Nanobody variants against ribosomal RNA small subunit methyltransferase G

The target is ribosomal RNA small subunit methyltransferase G: MQRPAARRPAQSQRAGQHPAPAGQDRPGADLAEALAADRARALDLLPVSRENAERLDRFVALLLKWQPAQNLVSAATLPNVWTRHIADSLQLAAHLPPGARVVADLGSGAGFPGLVLAIALAEREGARVHLVESNQRKAAFLREAARVTGAPATVHAARIEAALPEIAGPVDVVTARALAPLPDLIALAYPLLKTGAIGLFLKGQDVERELTEISKSWTLQTASAPSLTEAGGCILRVDRAEPLVPRGSSRTQP

The starting nanobody, numbered sequentially like the target, is: EVQLVESGGGVVQPGGSLRLSCAASGFTFSRFRMSWVRQAPGKGPEWVSSIMFGSGTKMYADSVKGRFTISRDNSKNTLYLQMNSLRPEDTALYYCAKEEIGYDIDFDYSSQGTLVTVSS

Here is the predicted structure of the unmutated complex.
């Protein structure tokens, strides 16, 4: 008669680790098949190393585990999480300037694009992605996702205005997806843009109209590229931003 | 096996022009950001320019903006660098590179590069 091996005492949980919500740990067979096909499409469009694909697998597994209790993404997008969210974020990683190491992601939500960027940079020495998210439940998810993926991420569970002054050292790139209309987004990012960071923003169909409207209040140096993942979407790069000074306020005239 | 073969280098006078080519094989060329890197005698490698997949968005080092133009032809798996208004400081061995998302540019490929010499 085999005595069951005395299982070693339960390993103490790490302090501060958020327990996974009870419920569905694995998707049903139809969802699992859809996710596998979606993963293949996403990684064919935006190839990553095997190691980073495995990190992304751990991230998606965690997202699926937490999703029923936390509504991290729209339920309608779950079968397409790889193409609608992972690839959408990975394309932004492919736009990072060569040698960029420090990123600040504004309004990180469930990790798009910020945690995906951190995963993509996991093997880049000195890389750090600051995830700014004021929602405490989403911040708890982001911390756990960074832990299970080994991504070089720091979570700031605060409003953007409070978080940015706490970031030590230069920031190379500031990112956001669906955070705010362009004028508000630029104003929120300006403390970083002012110091030389480049903006990389996932924008929708109306970016040209937004650029026209913002030109009344800001001088921007921008470039845009079509999104590879969303028809009508774009990646907006902001190389420089200066608020306009009203005419007639100059103290000297040439 | 990934292969990148550079060509088009030569000797030119200051103010001259050259066009470099890079023939790529062993990977799906259209899926990758491609770069030019150069190494001047006695110096470390210097990034010159990159071109995105898909959109074809182009990026340049400050030292070459306005003088160099990167381009790609995905139907021929070929990367190009048009170099105008060449200066003596552009003298270097030029390499192309396939970029991996999230990794530093690796130019330790077995390619020999293509030599550009700018001198009077």
């Amino acid at each position: 008669m085999q005595r069951p091996a005395a299982r070693r005492p339960a390993q103490s949980q790490r302090a501060g680790q958020h327990p996974a919500p009870a419920g569905q740990d694995r998707p049903g067979a139809d969802l699992a098949e859809a996710l596998a096909a979606d993963r293949a499409r996403a990684l064919d469009l935006l190839p990553v190393s095997r190691e980073n694909a495995e990190r992304l697998d751990r991230f998606v597994a965690l997202l699926l585990k937490w999703q029923p209790a936390q509504n991290l993404v729209s339920a309608a997008t779950l079968p397409n999480v790889w193409t609608r969210h992972i690839a959408d974020s990975l394309q932004l990683a492919a736009h990072l300037p060569p040698g960029a190491r420090v990123v600040a992601d504004l309004g990180s939500g469930a990790g798009f694009p910020g945690l995906v960027l951190a995963i993509a940079l996991a093997e880049r020495e000195g890389a750090r992605v600051h995830l700014v998210e004021s929602n405490q439940r989403k911040a708890a998810f982001l911390r756990e996702a960074a832990r299970v993926t080994g991504a070089p991420a720091t979570v700031h569970a605060a409003r953007i205005e409070a978080a940015l002054p706490e970031i030590a050292g230069p920031v190379d790139v500031v990112t956001a997806r669906a955070l705010a209309p362009l004028p508000d987004l630029i104003a929120l990012a300006y403390p970083l843009l002012k110091t030389g960071a480049i903006g990389l923003f996932l924008k929708g169909q109306d970016v040209e109209r937004e650029l026209t409207e913002i030109s009344k209040s800001w001088t921007l140096q921008t470039a845009s590229a079509p999104s590879l993942t969303e028809a009508g979407g774009c990646i907006l790069r902001v190389d420089r931003a200066e608020p306009l000074v009203p005419r007639g306020s100059s103290r000297t005239q040439p | 096996e990934v292969q990148l073969v550079e060509s088009g280098g030569g000797v030119v006078q200051p103010g001259g022009s050259l066009r470099l080519s890079c023939a790529a094989s062993g990977f799906t060329f259209s899926r990758f950001r491609m770069s030019w890197v150069r190494q001047a005698p006695g110096k470390g490698p210097e990034w010159v320019s990159s071109i995105m997949f898909g959109s074809g968005t182009k990026m340049y080092a400050d030292s070459v903006k306005g003088r160099f133009t990167i381009s790609r032809d995905n139907s021929k798996n070929t990367l190009y660098l048009q170099m105008n208004s060449l200066r003596p400081e552009d003298t270097a061995l030029y390499y192309c590179a396939k970029e991996e998302i999230g990794y530093d540019i690796d130019f330790d490929y077995s390619s020999q590069g293509t030599l550009v010499t700018v001198s009077s």

All structures and binding effects described here are computed, and none has been measured.

The first mutant is Ser50→Met, in the binder strand leading into CDR2, where the serine only grazes the target's Pro98. Following this mutation, predicted binding is reduced, and the starting design remains the incumbent, the best design so far. The mutant cannot be placed reliably on the target. A long methionine may need more room than this site offers.

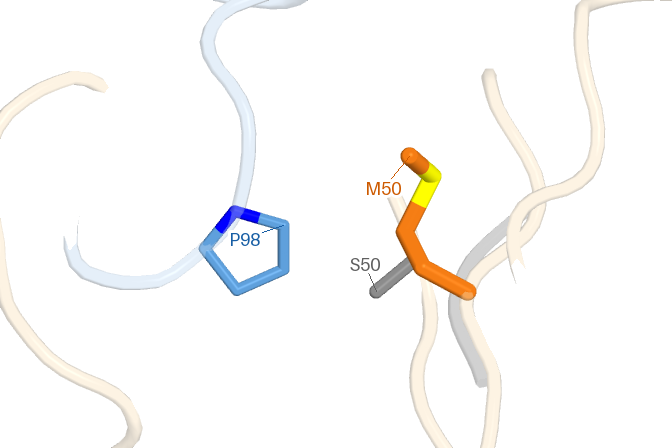
Ser50→Met beside the target's Pro98, with the old side chain in gray, the new one in orange and the target in blue. Dashes in these pictures mark polar contacts in a single prediction; some don't hold up in repeat predictions, and the text doesn't count them.

Arg33→Ser changes a residue at the end of CDR1 that hydrogen-bonds to the target's backbone at Ala94 and Leu96. Engineered into the incumbent, the mutation is predicted to loosen binding and is set aside. No dependable bound structure emerges, but serine is probably too short to reach the carbonyls that arginine engages at the end of this target helix.

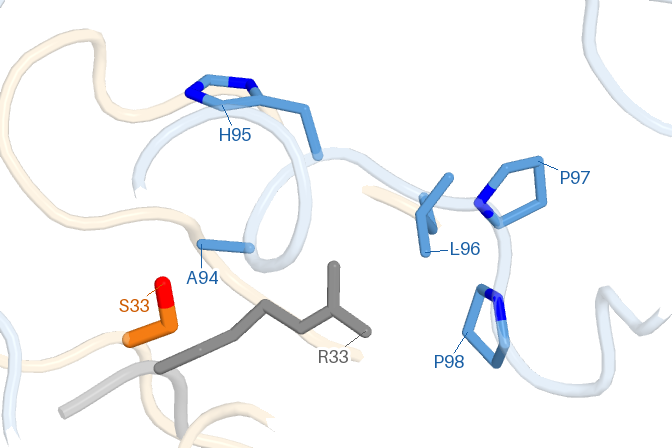
Arg33→Ser with the target's Ala94 through Pro98.

Met52→Ala alters a CDR2 side chain that rests against the target's Ala94 and His95. For this variant, modelled binding deteriorates, so the incumbent stays. Its position on the target is uncertain, though a lone methyl group presumably leaves much of the methionine's space empty.

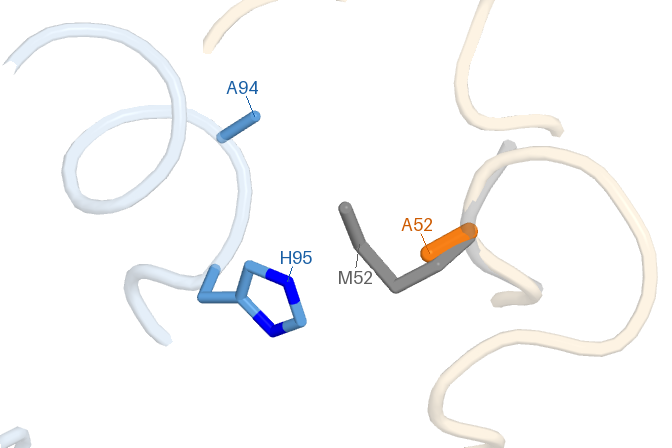
Met52→Ala laid onto the earlier design's pose, with the target's Ala94 and His95.

Met52→Leu replaces the same methionine against the target's Ala94 and His95. Carrying it, the binder is expected to attach more firmly, and this mutant becomes the incumbent. Leucine keeps both partners, while the binder's Ile101 loses its contact with Ala94. The contacts alone do not explain the gain; leucine may fill the site with less flexibility to give up on binding.

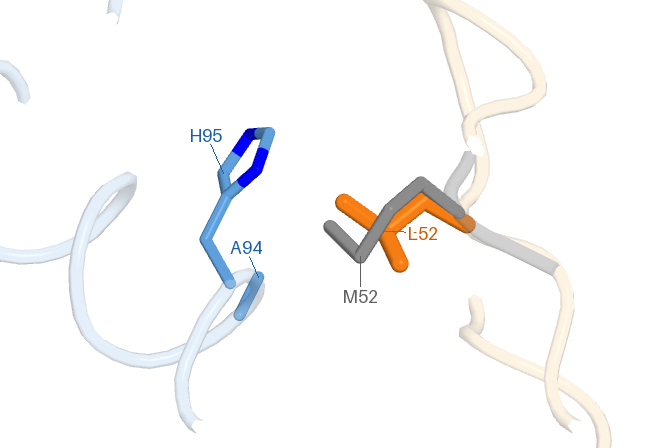
Met52→Leu with the target's Ala94 and His95.

Asp104→Tyr falls in CDR3, where the aspartate forms salt bridges with the target's Arg101 and Arg124. The computed interaction suffers greatly, and aspartate stays. There is no trustworthy model of the new contacts, but a bulky, neutral ring cannot pair with two positive charges as a carboxylate does, which likely accounts for the loss.

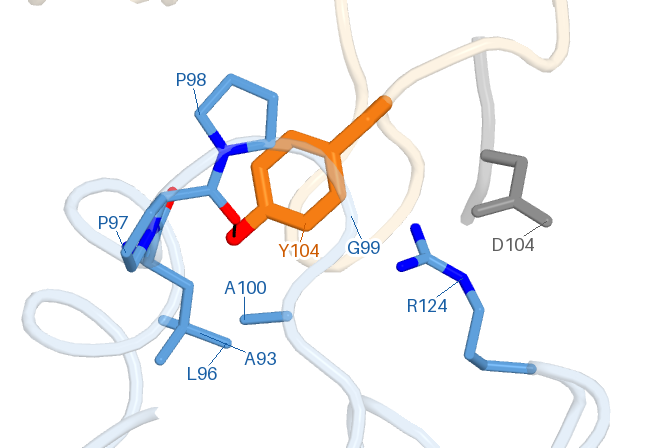
Asp104→Tyr with target residues including Ala93, Leu96, Pro98 and Arg124.

Tyr103→Val changes the neighbouring CDR3 residue. The tyrosine hydrogen-bonds to the target's Ser49, lies against Ser49 and Glu123, and uses its backbone to bond to Arg124. Following the mutation, predicted binding is essentially unaltered, and the incumbent is kept. Valine merely brushes Glu123 and Arg124, suggesting that the tyrosine's contacts are worth less than they appear.

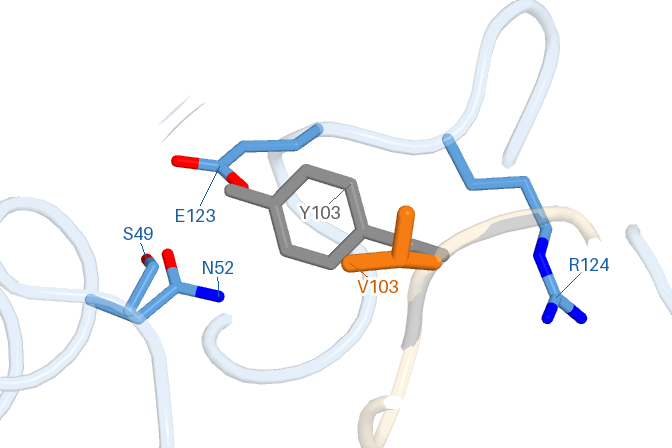
Tyr103→Val with the target's Ser49, Asn52, Glu123 and Arg124.

Tyr103→Gly replaces the same tyrosine beside the target's Ser49, Glu123 and Arg124. Built into the incumbent, it sharply loosens modelled binding and is dropped. The complex has no well-defined arrangement. Since valine is tolerated, the lost ring is an unlikely explanation by itself; glycine may make the loop too mobile to hold the binder's Asp104 in place.

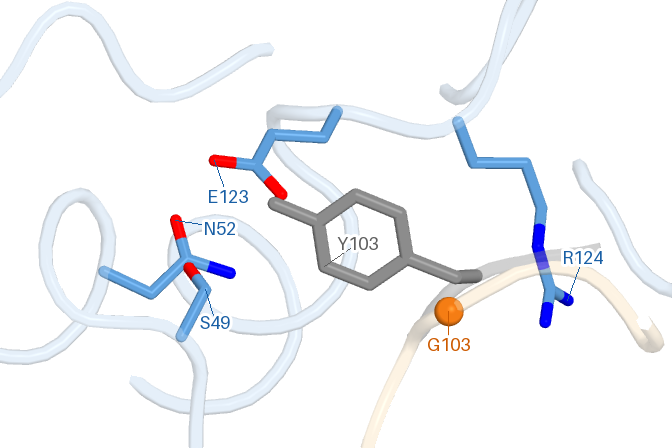
Tyr103→Gly with the target's Ser49, Asn52, Glu123 and Arg124.

Thr57→Asp sits on the far side of CDR2, where threonine lightly touches the target's His95, Ala225 and Arg237. For this variant, predicted binding deteriorates severely, and threonine is retained. No reliable structure shows why. Possibly the β-branched threonine supports the local strand, or a charge is costly to bury here.

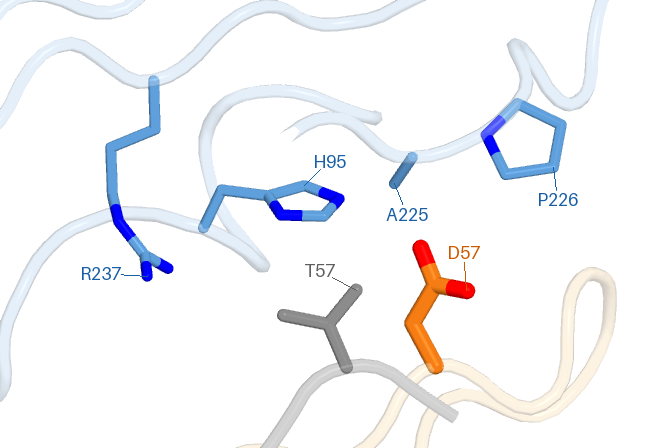
Thr57→Asp with the target's His95, Ala225, Pro226 and Arg237.

Ser50→Pro returns to the serine at the edge of the target's Pro98. With this mutation, the binder is expected to attach far less firmly, leaving the incumbent in place. The binding geometry is unresolved. Proline removes a backbone hydrogen-bond donor and may distort the strand that supports CDR2.

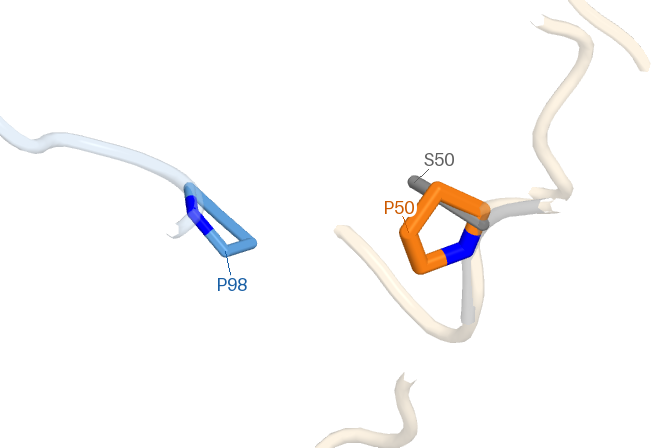
Ser50→Pro with the target's Pro98.

Arg31→Lys changes a CDR1 residue that forms a salt bridge with the target's Asp44 and hydrogen-bonds to its backbone. The predicted interaction benefits, and Lys31 joins Leu52 in the incumbent. Lysine preserves both polar links and also nestles against Asp44 and Pro47. Its smaller charged tip may fit this surface more easily.

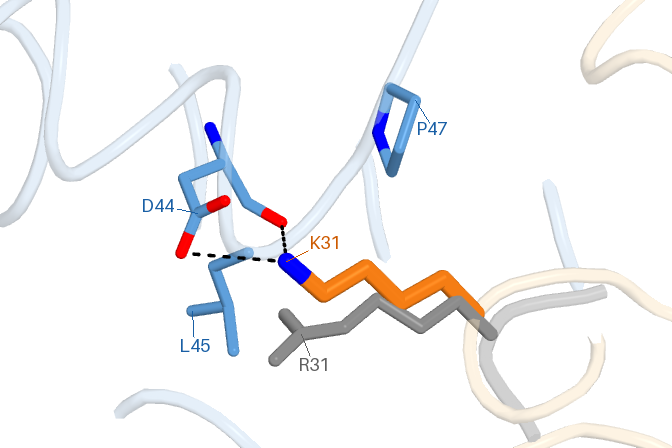
Arg31→Lys with the target's Asp44, Leu45 and Pro47.

Ser55→Gly lies in the CDR2 turn, where the incumbent's serine leans on the target's Pro226. Following the mutation, computed binding is enhanced, and Gly55 is carried forward too. Glycine makes no persistent contact with the target, so the benefit is probably indirect. It can adopt backbone angles that are unfavorable for serine, which might relax the turn.

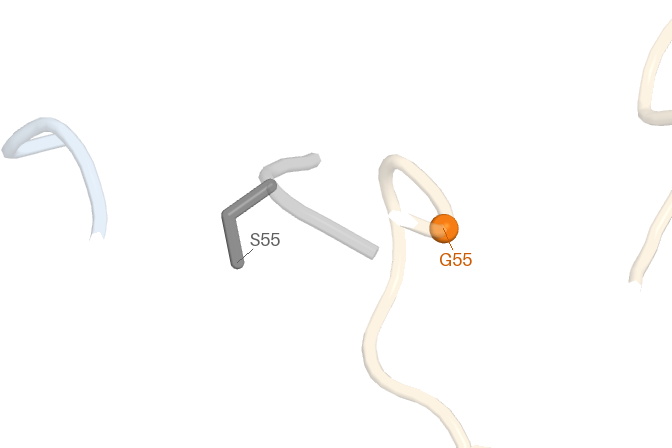
Ser55→Gly with the old binder laid onto the new pose and no target residue near enough to draw.

Thr57→Asp is now made in the incumbent containing Lys31 and Gly55, where the threonine sits against the target's His95. In this background, the mutation is predicted to loosen binding greatly and is again discarded. Aspartate gains a hydrogen bond to His95 and a salt bridge with the target's Arg237. Meanwhile, the binder's Met59 shifts from the target's His95 to Pro98, and the target's Arg124 loses both its hydrogen bond to the binder's Gly102 backbone and its packing with Asp104. The new polar links may come at the cost of desolvating a charge and disturbing the fit of CDR3.

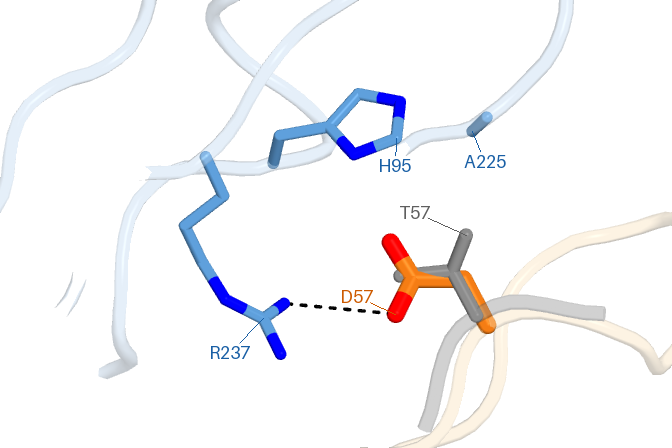
Thr57→Asp with the target's His95, Ala225 and Arg237.

Tyr103→Leu revisits the tyrosine that engages the target's Ser49, Glu123 and Arg124. For this variant, modelled binding persists almost unchanged, and the incumbent keeps tyrosine. Leucine gives up Ser49 but retains the packing against Glu123 and the backbone bond to Arg124, while the binder's Leu52 picks up contact with the target's Ala94. Together with valine and glycine, this suggests that the position needs some side-chain bulk but no aromatic ring.

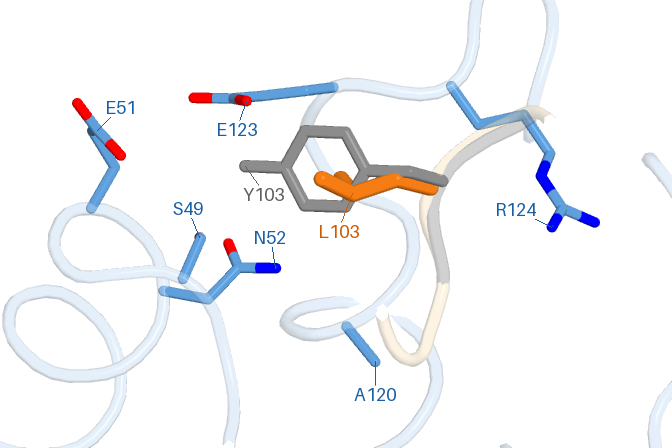
Tyr103→Leu with target residues including Ser49, Glu123 and Arg124.

Lys31→Arg restores the starting residue where lysine bonds to the target's Asp44 and rests on Pro47. Carrying arginine, the binder is predicted to attach less firmly, so lysine stays. Arginine keeps these contacts and adds the target's Leu45, while the binder's Asp104 loses its packing against the target's Arg124. Both residues can therefore reach Pro47, and the local contacts do not explain the consistent preference for lysine.

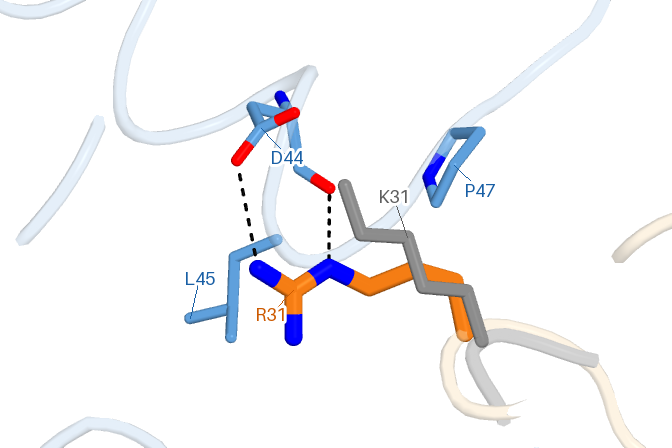
Lys31→Arg with the target's Asp44, Leu45 and Pro47.

The best design overall carries Arg31→Lys + Met52→Leu + Ser55→Gly. Its predicted binding is far better than that of the starting design, and its interface is modelled with confidence.

Its sequence is: EVQLVESGGGVVQPGGSLRLSCAASGFTFSKFRMSWVRQAPGKGPEWVSSILFGGGTKMYADSVKGRFTISRDNSKNTLYLQMNSLRPEDTALYYCAKEEIGYDIDFDYSSQGTLVTVSS

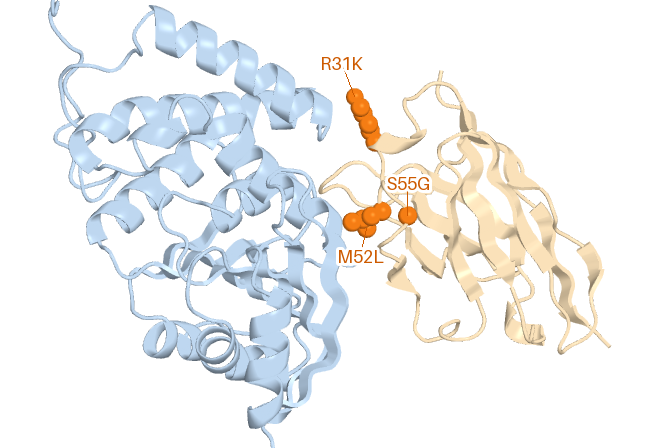
The whole final complex, with the target in pale blue, the binder in pale orange and the side chains that differ from the start as orange spheres.

Against this target, the predictions favor polar anchors on all three binder loops. These are lysine in preference to arginine at 31 for the target's Asp44, arginine at 33 for the backbone of its Ala94 and Leu96, and aspartate at 104 for its Arg101 and Arg124. Hydrophobic packing accompanies them, with leucine at 52 preferred over methionine or alanine beside the target's His95. The binder's Phe32, Trp47, Phe53, Met59 and Ile101 also pack against the target, and Gly102 supplies a backbone hydrogen bond, although no mutant tests their importance.

Around these contacts, the predictions favor serine at 50, glycine in the turn at 55 and threonine at 57, while tyrosine, leucine and valine serve about equally at 103. They disfavor shortening Arg33 to serine, trading the charge of Asp104 for tyrosine, methionine or proline at 50, glycine at 103, and aspartate at 57, even when it forms a new salt bridge.